# Fitting a nanobody to holo-[acyl-carrier-protein] synthase

An exposed β-sheet poses a mixed chemical problem: a binder must cover nonpolar side chains without leaving the polar groups beside them stripped of water and unpaired. This site, on holo-[acyl-carrier-protein] synthase from Alphaproteobacteria, sets methionine, valine, leucine and phenylalanine among hydroxyl-bearing and charged residues.

Target sequence: MIIGIGTDMTVTARIEASCQRLGNRFLDRIFTSAEQSESITRGSRRMDFLASRFAAKEAVWKAINADRQAVIALNEIEILPDPSGAPKVTLYGSALNVARAKGLKNWQIDISLSDESGLALAFVVFSAP

Starting nanobody: QVQLQESGGGLVQAGGSLRLSCAASRSIPNLLATNWYRQPPGMQRELVATILNDGDIYYADSVKGRFTISRDRARNTVYLQMNSLKPEDTGVYYCNAVVLRISSRSFASYWGQGTQVTVSS

A model of the two together, with the target as the first chain:
């Protein structure tokens, strides 16, 4: 059963500008330390990785918080590659509490990510059996 | 099936203006954004401006303050007003629409054929 859907699109240059202007304040507010570390391994693709995760976090937020009742920080939503390389979503804090309240013990988040020439795209489905 | 057609390109002297149009053959279902890209001679295609379905707008730094993107939903048309043109604005300008394909949980793009803009010094 689908509980929620979220989509987002982020311009990569906007993320790059925020990193340049705000540095670690921006990074720490939005990204987990694990995501920041993973971004460094991406070399010249670092900003693409960060923009992708920003779009993904916004899409997850929309999918789990459609009624907009909860306060959820984006660094409570973590998206890292699993062993196969596919994006895996892990929730913490208020994000986890909201998912459990709406999806009970068997909730699931599925995510599709794409790049389009300077755009980061995310599609998220929040579901439970 | 959606087709995009650009128009309004041409030859103009530096400091001049052009207005590009991107007409869609029909309303675009599940539209996320309409974009203008340009390809300068011998270079990669680059994003110039974006208008999201919710109305949010982005401009590349190189065109900010000189270019304006706008939309007429009734005519299925997106415009790019280009003022204070410079020789470095020369290139082929492409219209692009990004859509959501819900059943396949994926994204798709429609591209126009491009319109040439040449800015002489």
């Amino acid at each position: 059963m689908i509980i929620g859907i979220g989509t987002d699109m982020t311009v990569t240059a906007r993320i790059e500008a925020s990193c340049q202007r705000l540095g670690n304040r921006f990074l720490d507010r939005i990204f987990t330390s694990a995501e920041q570390s993973e971004s460094i391994t991406r070399g010249s693709r670092r900003m693409d990785f960060l923009a992708s995760r920003f779009a993904a976090k916004e899409a997850v937020w929309k999918a789990i918080n459609a009624d907009r009742q909860a306060v959820i920080a984006l660094n409570e939503i973590e998206i890292l590659p699993d062993p196969s390389g596919a994006p895996k979503v892990t929730l913490y804090g208020s994000a986890l509490n909201v998912a459990r309240a709406k999806g009970l013990k068997n909730w699931q988040i599925d995510i599709s990510l794409s790049d389009e020439s300077g755009l980061a795209l995310a599609f998220v489905v929040f579901s439970a059996p | 099936q959606v087709q995009l057609q650009e128009s309004g390109g041409g030859l103009v002297q530096a400091g001049g203006s052009l207005r590009l149009s991107c007409a869609a053959s029909r309303s675009i279902p599940n539209l996320l954004a309409t974009n203008w890209y340009r390809q300068p001679p011998g270079m990669q295609r680059e994003l110039v401006a974006t208008i999201l379905n919710d109305g949010d707008i982005y401009y590349a730094d190189s065109v900010k303050g000189r270019f304006t993107i706008s939309r007429d939903r009734a005519r299925n048309t997106v415009y790019l007003q280009m003022n204070s043109l410079k020789p470095e604005d020369t290139g082929v300008y492409y219209c692009n629409a990004v859509v959501l394909r819900i059943s396949s949980r994926s994204f798709a793009s429609y591209w126009g054929q491009g319109t040439q803009v040449t800015v002489s010094s």

All structures and binding changes here come from a computational assessment of predicted interfaces, not from measurement. Residues are numbered sequentially along each chain, without an antibody scheme. Each trial alters the best binder so far, called the baseline, whose binding loops are CDR1, CDR2 and CDR3.

## Trial 1: Val98→Leu

Val98, in the binder's CDR3, rests against target Leu121. Val98→Leu, when placed in the baseline, shifts predicted binding favorably and is kept.

Leucine meets the same partner, and its extra carbon may fill the space better. The gain comes even though binder Arg105 loses its salt bridge to target Asp110 and backbone hydrogen bond to Ser112, and binder Phe107 leaves target Ser114.

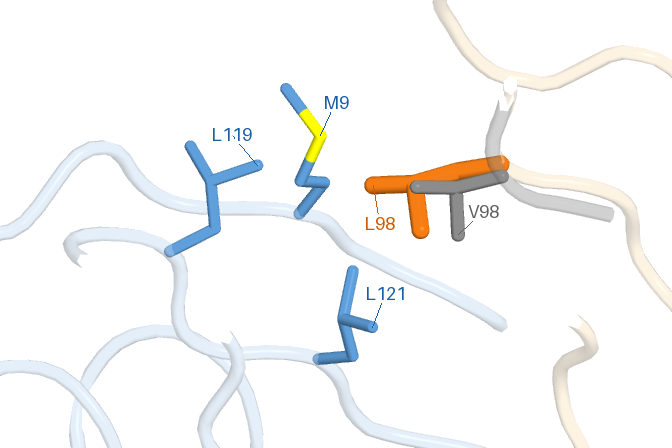
Val98→Leu near target Met9, Leu119 and Leu121, with the old side chain gray, the new one orange and target residues blue. Only one of the repeated predictions is pictured each time, with dashes for its possible hydrogen bonds; only those that persist from model to model count as bonds in the text.

## Trial 2: Phe107→Leu

Phe107 of CDR3 covers target Leu121, Ala122 and Phe123. In the Phe107→Leu variant, the modelled interaction is greatly weakened, so the baseline stands.

No reliable binding arrangement emerges. Leucine is also nonpolar, which suggests that the ring's size or flatness matters.

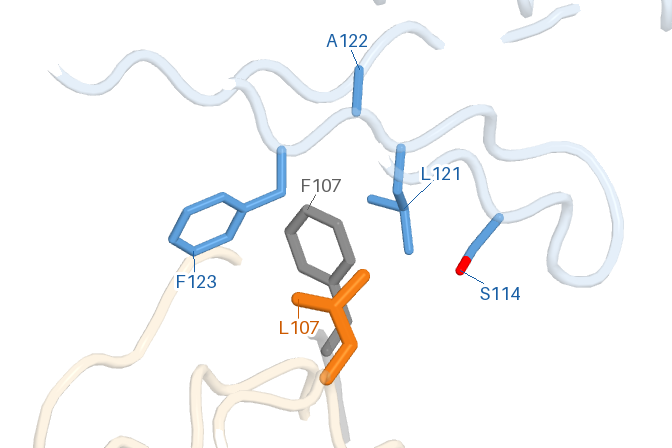
Phe107→Leu laid onto the baseline pose, with target Ser114, Leu121, Ala122 and Phe123.

## Trial 3: Asp56→Ala and Phe107→Tyr

Asp56 of CDR2 forms a salt bridge with target Arg14, while binder Phe107 lies on the sheet. With Asp56→Ala and Phe107→Tyr together, predicted binding gets far worse, and neither is kept.

The binder cannot be placed with confidence. The lost charge pair, a hydroxyl forced against nonpolar surface, or both could be responsible.

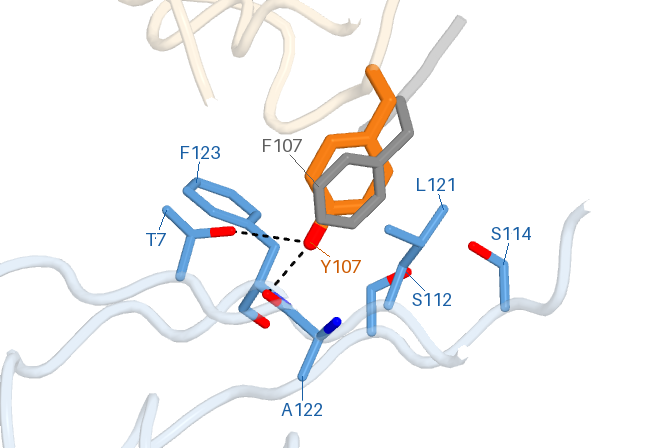
Phe107→Tyr among target residues including Thr7, Leu121, Ala122 and Phe123.

## Trial 4: Arg101→Trp

Arg101 of CDR3 only grazes target Phe123. Under Arg101→Trp, the interaction is predicted to be strongly disfavored, and arginine stays.

The complex becomes uncertain, which so marginal a contact does not explain. The bulky indole might disturb the loop's shape.

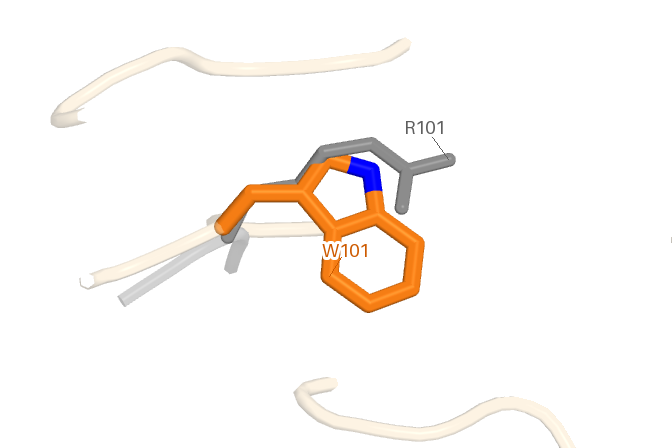
Arg101→Trp, with no target residue close enough to draw.

## Trial 5: Tyr58→Gln

Tyr58 of CDR2 spans target Val11 on a strand and Ala13 and Arg14 on a helix. The Tyr58→Gln variant's computed affinity decreases sharply, and the change is dropped.

No dependable pose remains. A flexible amide probably cannot replace the ring's broad packing surface.

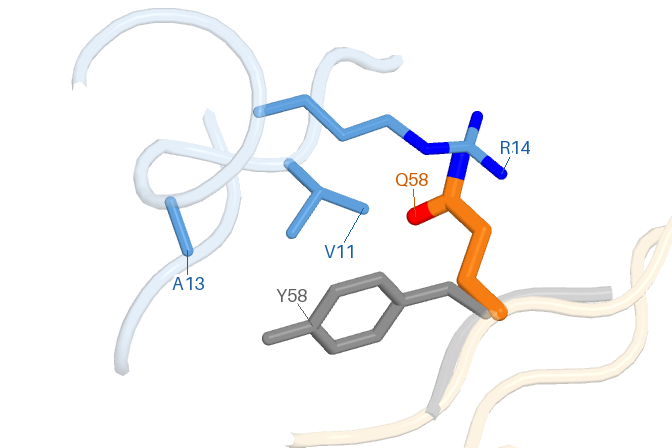
Tyr58→Gln laid onto the baseline pose, with target Val11, Ala13 and Arg14.

## Trial 6: Ala33→Asp and Arg105→Phe

Ala33 of CDR1 touches target Met9, and Arg105 of CDR3 lies against target Phe123 and Val125. If Ala33→Asp and Arg105→Phe are introduced, binding is expected to weaken greatly. The baseline is unchanged.

The variant's placement is unresolved. Burying a carboxylate beside methionine could be costly, as could fitting a rigid ring where arginine bends, but the effects cannot be separated.

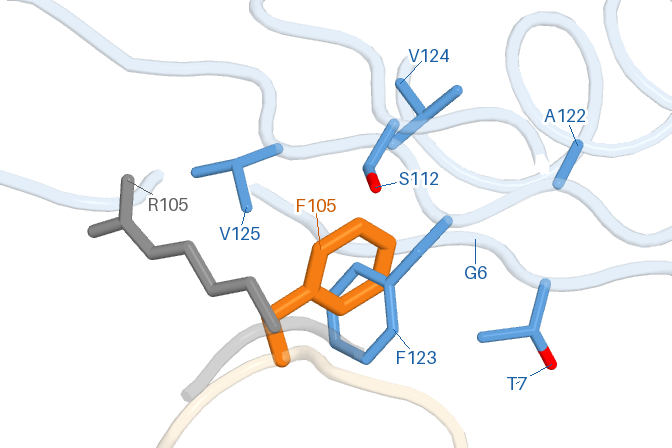
Arg105→Phe laid onto the baseline pose, near target residues including Ser112, Phe123 and Val125.

## Trial 7: Ser109→Met

Ser109 of CDR3 makes only faint contact with target Glu116. Placing Ser109→Met in the baseline shifts modelled binding favorably, and the change is carried forward.

Methionine reaches across target Glu116, Ser117 and Leu119, plausibly burying more surface. Binder Leu47 and Leu98 also pick up target Val11 and Met9, respectively, while binder Tyr58 loses target Ala13.

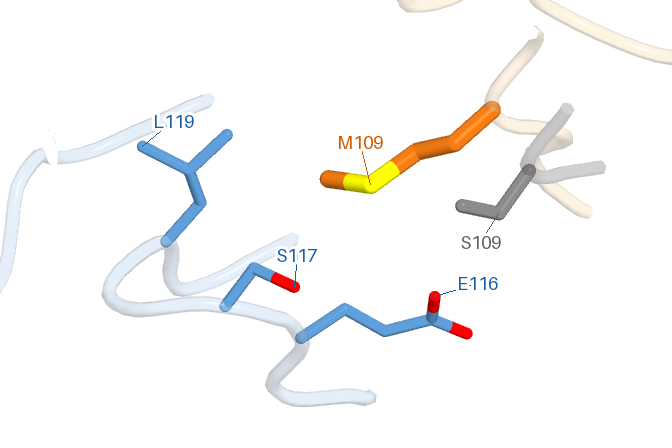
Ser109→Met beside target Glu116, Ser117 and Leu119.

## Trial 8: Ala33→Gln

Binder Ala33 now just brushes target Met9. In the Ala33→Gln variant, the predicted interaction is much weaker, so alanine remains.

No trustworthy complex results. Both replacements tried here are larger and more polar than alanine, so crowding or buried polarity may be the difficulty.

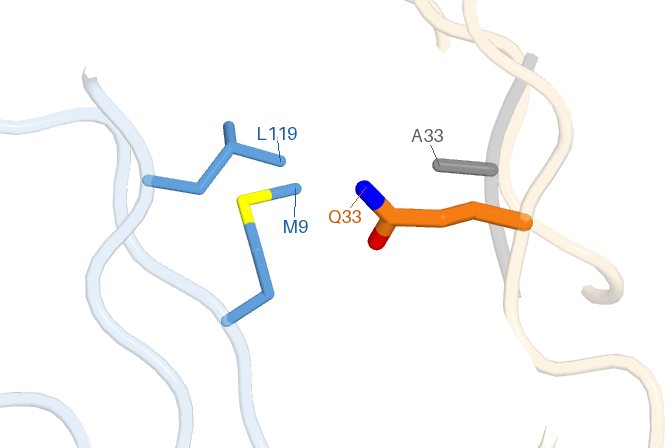
Ala33→Gln beside target Met9 and Leu119.

## Trial 9: Leu32→Tyr and Leu52→Ser

Leu32 of CDR1 has no consistent partner, whereas Leu52 of CDR2 leans on target Met9. When it comes to Leu32→Tyr with Leu52→Ser, computed binding gets better, and both enter the baseline.

Tyr32 lies against target Thr7 and Met9, hydrogen-bonds to the backbone of Thr7 and Asp8, and makes a further hydrogen bond to Thr7. Binder Ser52 holds no lasting contact, and binder Phe107 loses target Phe123. Tyrosine's combination of ring and hydroxyl seems suited to this strand, although neither change is tested alone.

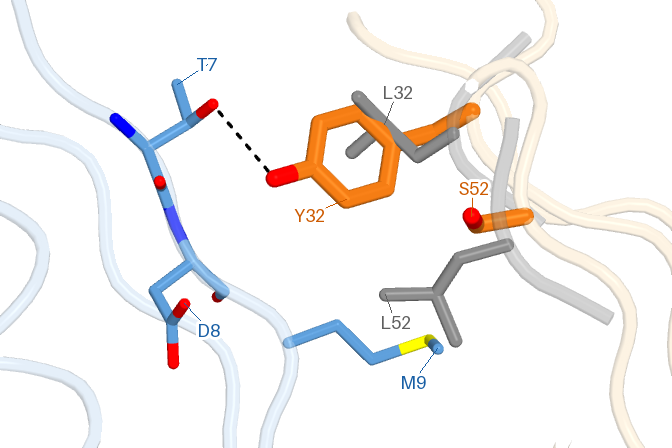
Leu32→Tyr and Leu52→Ser with target Thr7, Asp8 and Met9.

## Trial 10: Asn35→Val and Leu100→Ala

Asn35 of CDR1 skims target Leu119, and Leu100 of CDR3 sits against target Thr7 and Phe123. Under Asn35→Val and Leu100→Ala, the modelled interaction is heavily disfavored. Both are discarded.

Val35 still scarcely reaches its neighbor, and Ala100 disengages. Binder Tyr32 loses some hydrogen bonding, while binder Leu47 and Ile102 gain contacts. The shorter side chain at 100 may leave a gap, though valine could share the blame.

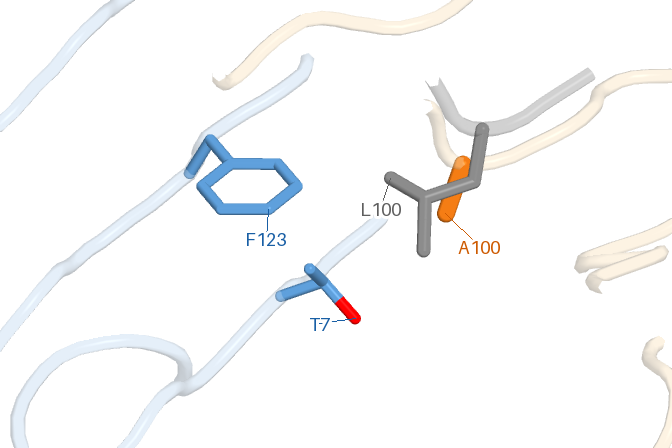
Leu100→Ala beside target Thr7 and Phe123.

## Trial 11: Asn35→Asp

Binder Asn35, lightly touching target Leu119, now changes alone. The Asn35→Asp variant's predicted affinity decreases steeply, and asparagine is retained.

There is no convincing pose to inspect. Since the two side chains are similar in size, a charge in sheltered surroundings is the likely cost.

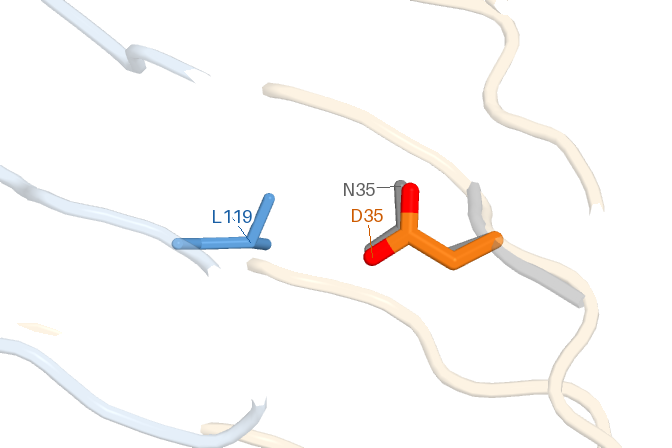
Asn35→Asp laid onto the baseline pose, with target Leu119.

## Trial 12: Tyr32→Asp

Binder Tyr32 hydrogen-bonds to target Thr7 and Asp8 and covers Met9. If Tyr32→Asp is introduced, binding is expected to weaken severely, so tyrosine stays.

Aspartate hardly reaches target Thr7 and Met9, the binder shifts, and its Phe107 loses a contact with target Thr7. The short side chain probably cannot span the gap, and target Asp8 may repel it.

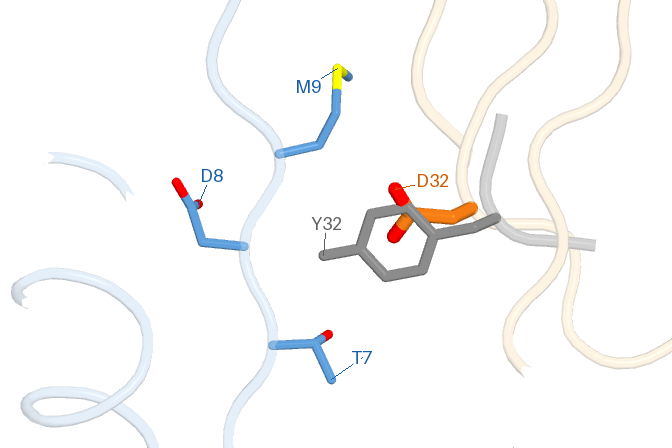
Tyr32→Asp beside target Thr7, Asp8 and Met9.

## Trial 13: Tyr32→Lys and Phe107→Tyr

Binder Tyr32 engages target Thr7 through Met9, and binder Phe107 touches target Thr7, Leu121 and Ala122. Tyr32→Lys and Phe107→Tyr, placed in the baseline, shift computed binding very unfavorably and are rejected.

The binding geometry is uncertain. Lysine lacks an aromatic face, and a hydroxyl at 107 may fit poorly. Both variants containing Tyr107 fare badly, but neither isolates it.

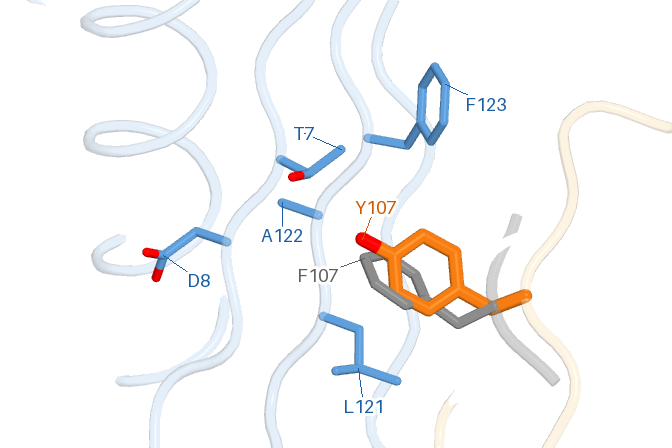
Phe107→Tyr laid onto the baseline pose, with target Thr7, Asp8, Leu121, Ala122 and Phe123.

## Trial 14: Phe107→Ile

Binder Phe107 bridges target Thr7 on one strand and Leu121 and Ala122 on another. In the Phe107→Ile variant, the predicted interaction is weakened, and the baseline holds.

Isoleucine touches target Ser112 through Ser114 and Leu121 through Phe123, with a backbone hydrogen bond to Ser112. Binder Tyr37 gains contacts with target Glu116. However, binder Tyr32, while gaining target Leu121, loses its hydrogen bonds to Thr7 and Asp8. The added contacts apparently do not repay that loss.

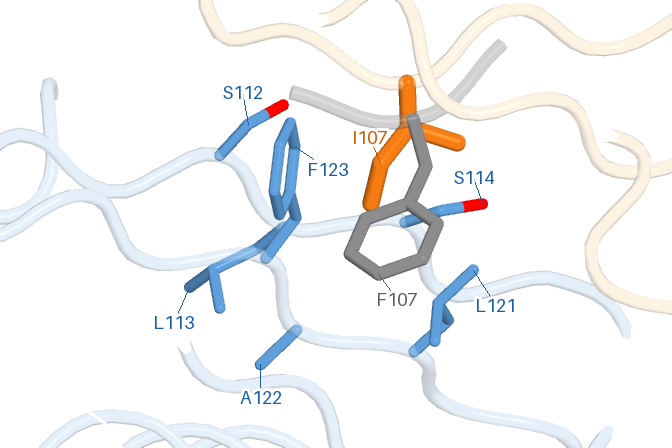
Phe107→Ile with the old binder laid onto the new pose, near target Ser112 through Ser114 and Leu121 through Phe123.

## Trial 15: Arg105→Val

Binder Arg105 stretches over target Phe123 and Val125. With Arg105→Val, modelled binding gets worse, and arginine is kept.

Valine retains only target Phe123. Because the baseline has no salt bridge here, arginine's advantage probably lies in its reach.

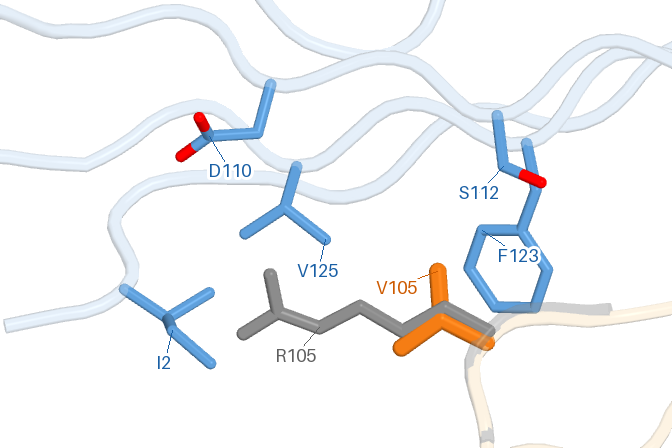
Arg105→Val near target Ile2, Asp110, Ser112, Phe123 and Val125.

## Trial 16: Met109→Ser

Binder Met109 lies along target Glu116, Ser117 and Leu119. Under the reversion Met109→Ser, the predicted interaction is essentially unaffected, and the baseline keeps methionine.

Serine hydrogen-bonds to target Glu116, perhaps offsetting the lost packing, and several other contacts rearrange. Methionine's earlier advantage thus seems to depend on the surrounding interface.

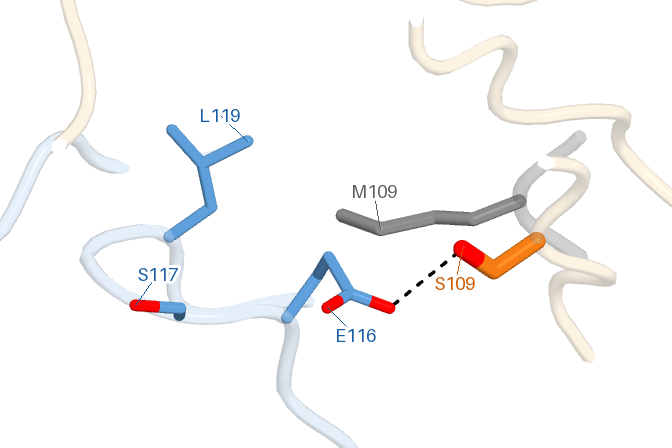
Met109→Ser beside target Glu116, Ser117 and Leu119.

## What the target wants from a binder

The best design comes from trial 9 and carries Leu32→Tyr, Leu52→Ser, Val98→Leu and Ser109→Met. Its predicted binding is far better than the starting nanobody's, and its interface is modelled with confidence.

Final sequence: QVQLQESGGGLVQAGGSLRLSCAASRSIPNLYATNWYRQPPGMQRELVATISNDGDIYYADSVKGRFTISRDRARNTVYLQMNSLKPEDTGVYYCNALVLRISSRSFAMYWGQGTQVTVSS

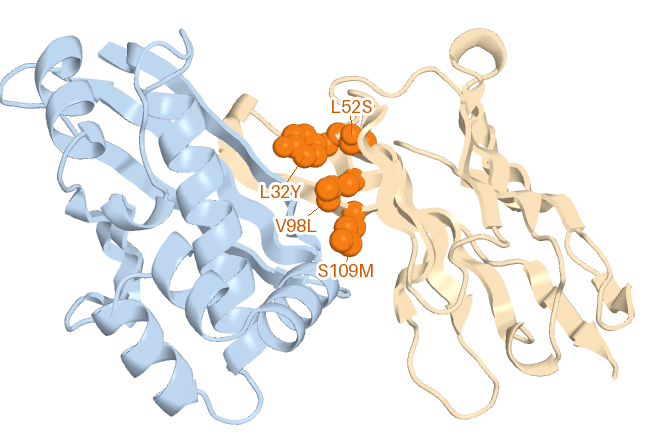
The final complex, with the target pale blue, the binder pale orange and side chains that differ from the start as orange spheres.

The predictions favor nonpolar cover for the target's sheet, supplied by binder Leu98, Phe107 and probably Leu100. Around it, they favor tyrosine at 32 to hydrogen-bond with target Thr7 and Asp8, tyrosine at 58 over target Val11 and Arg14, and a long side chain at 105 reaching target Val125. Framework residues Tyr37, Leu47 and Trp111 add contacts whose importance is untested, and binder position 109 accepts methionine or serine in the final setting.

They also favor keeping binder position 33 small, position 35 uncharged and tryptophan out of position 101. The other changes to avoid are those that remove the rings at 32, 58 or 107, even when the replacement touches more of the target.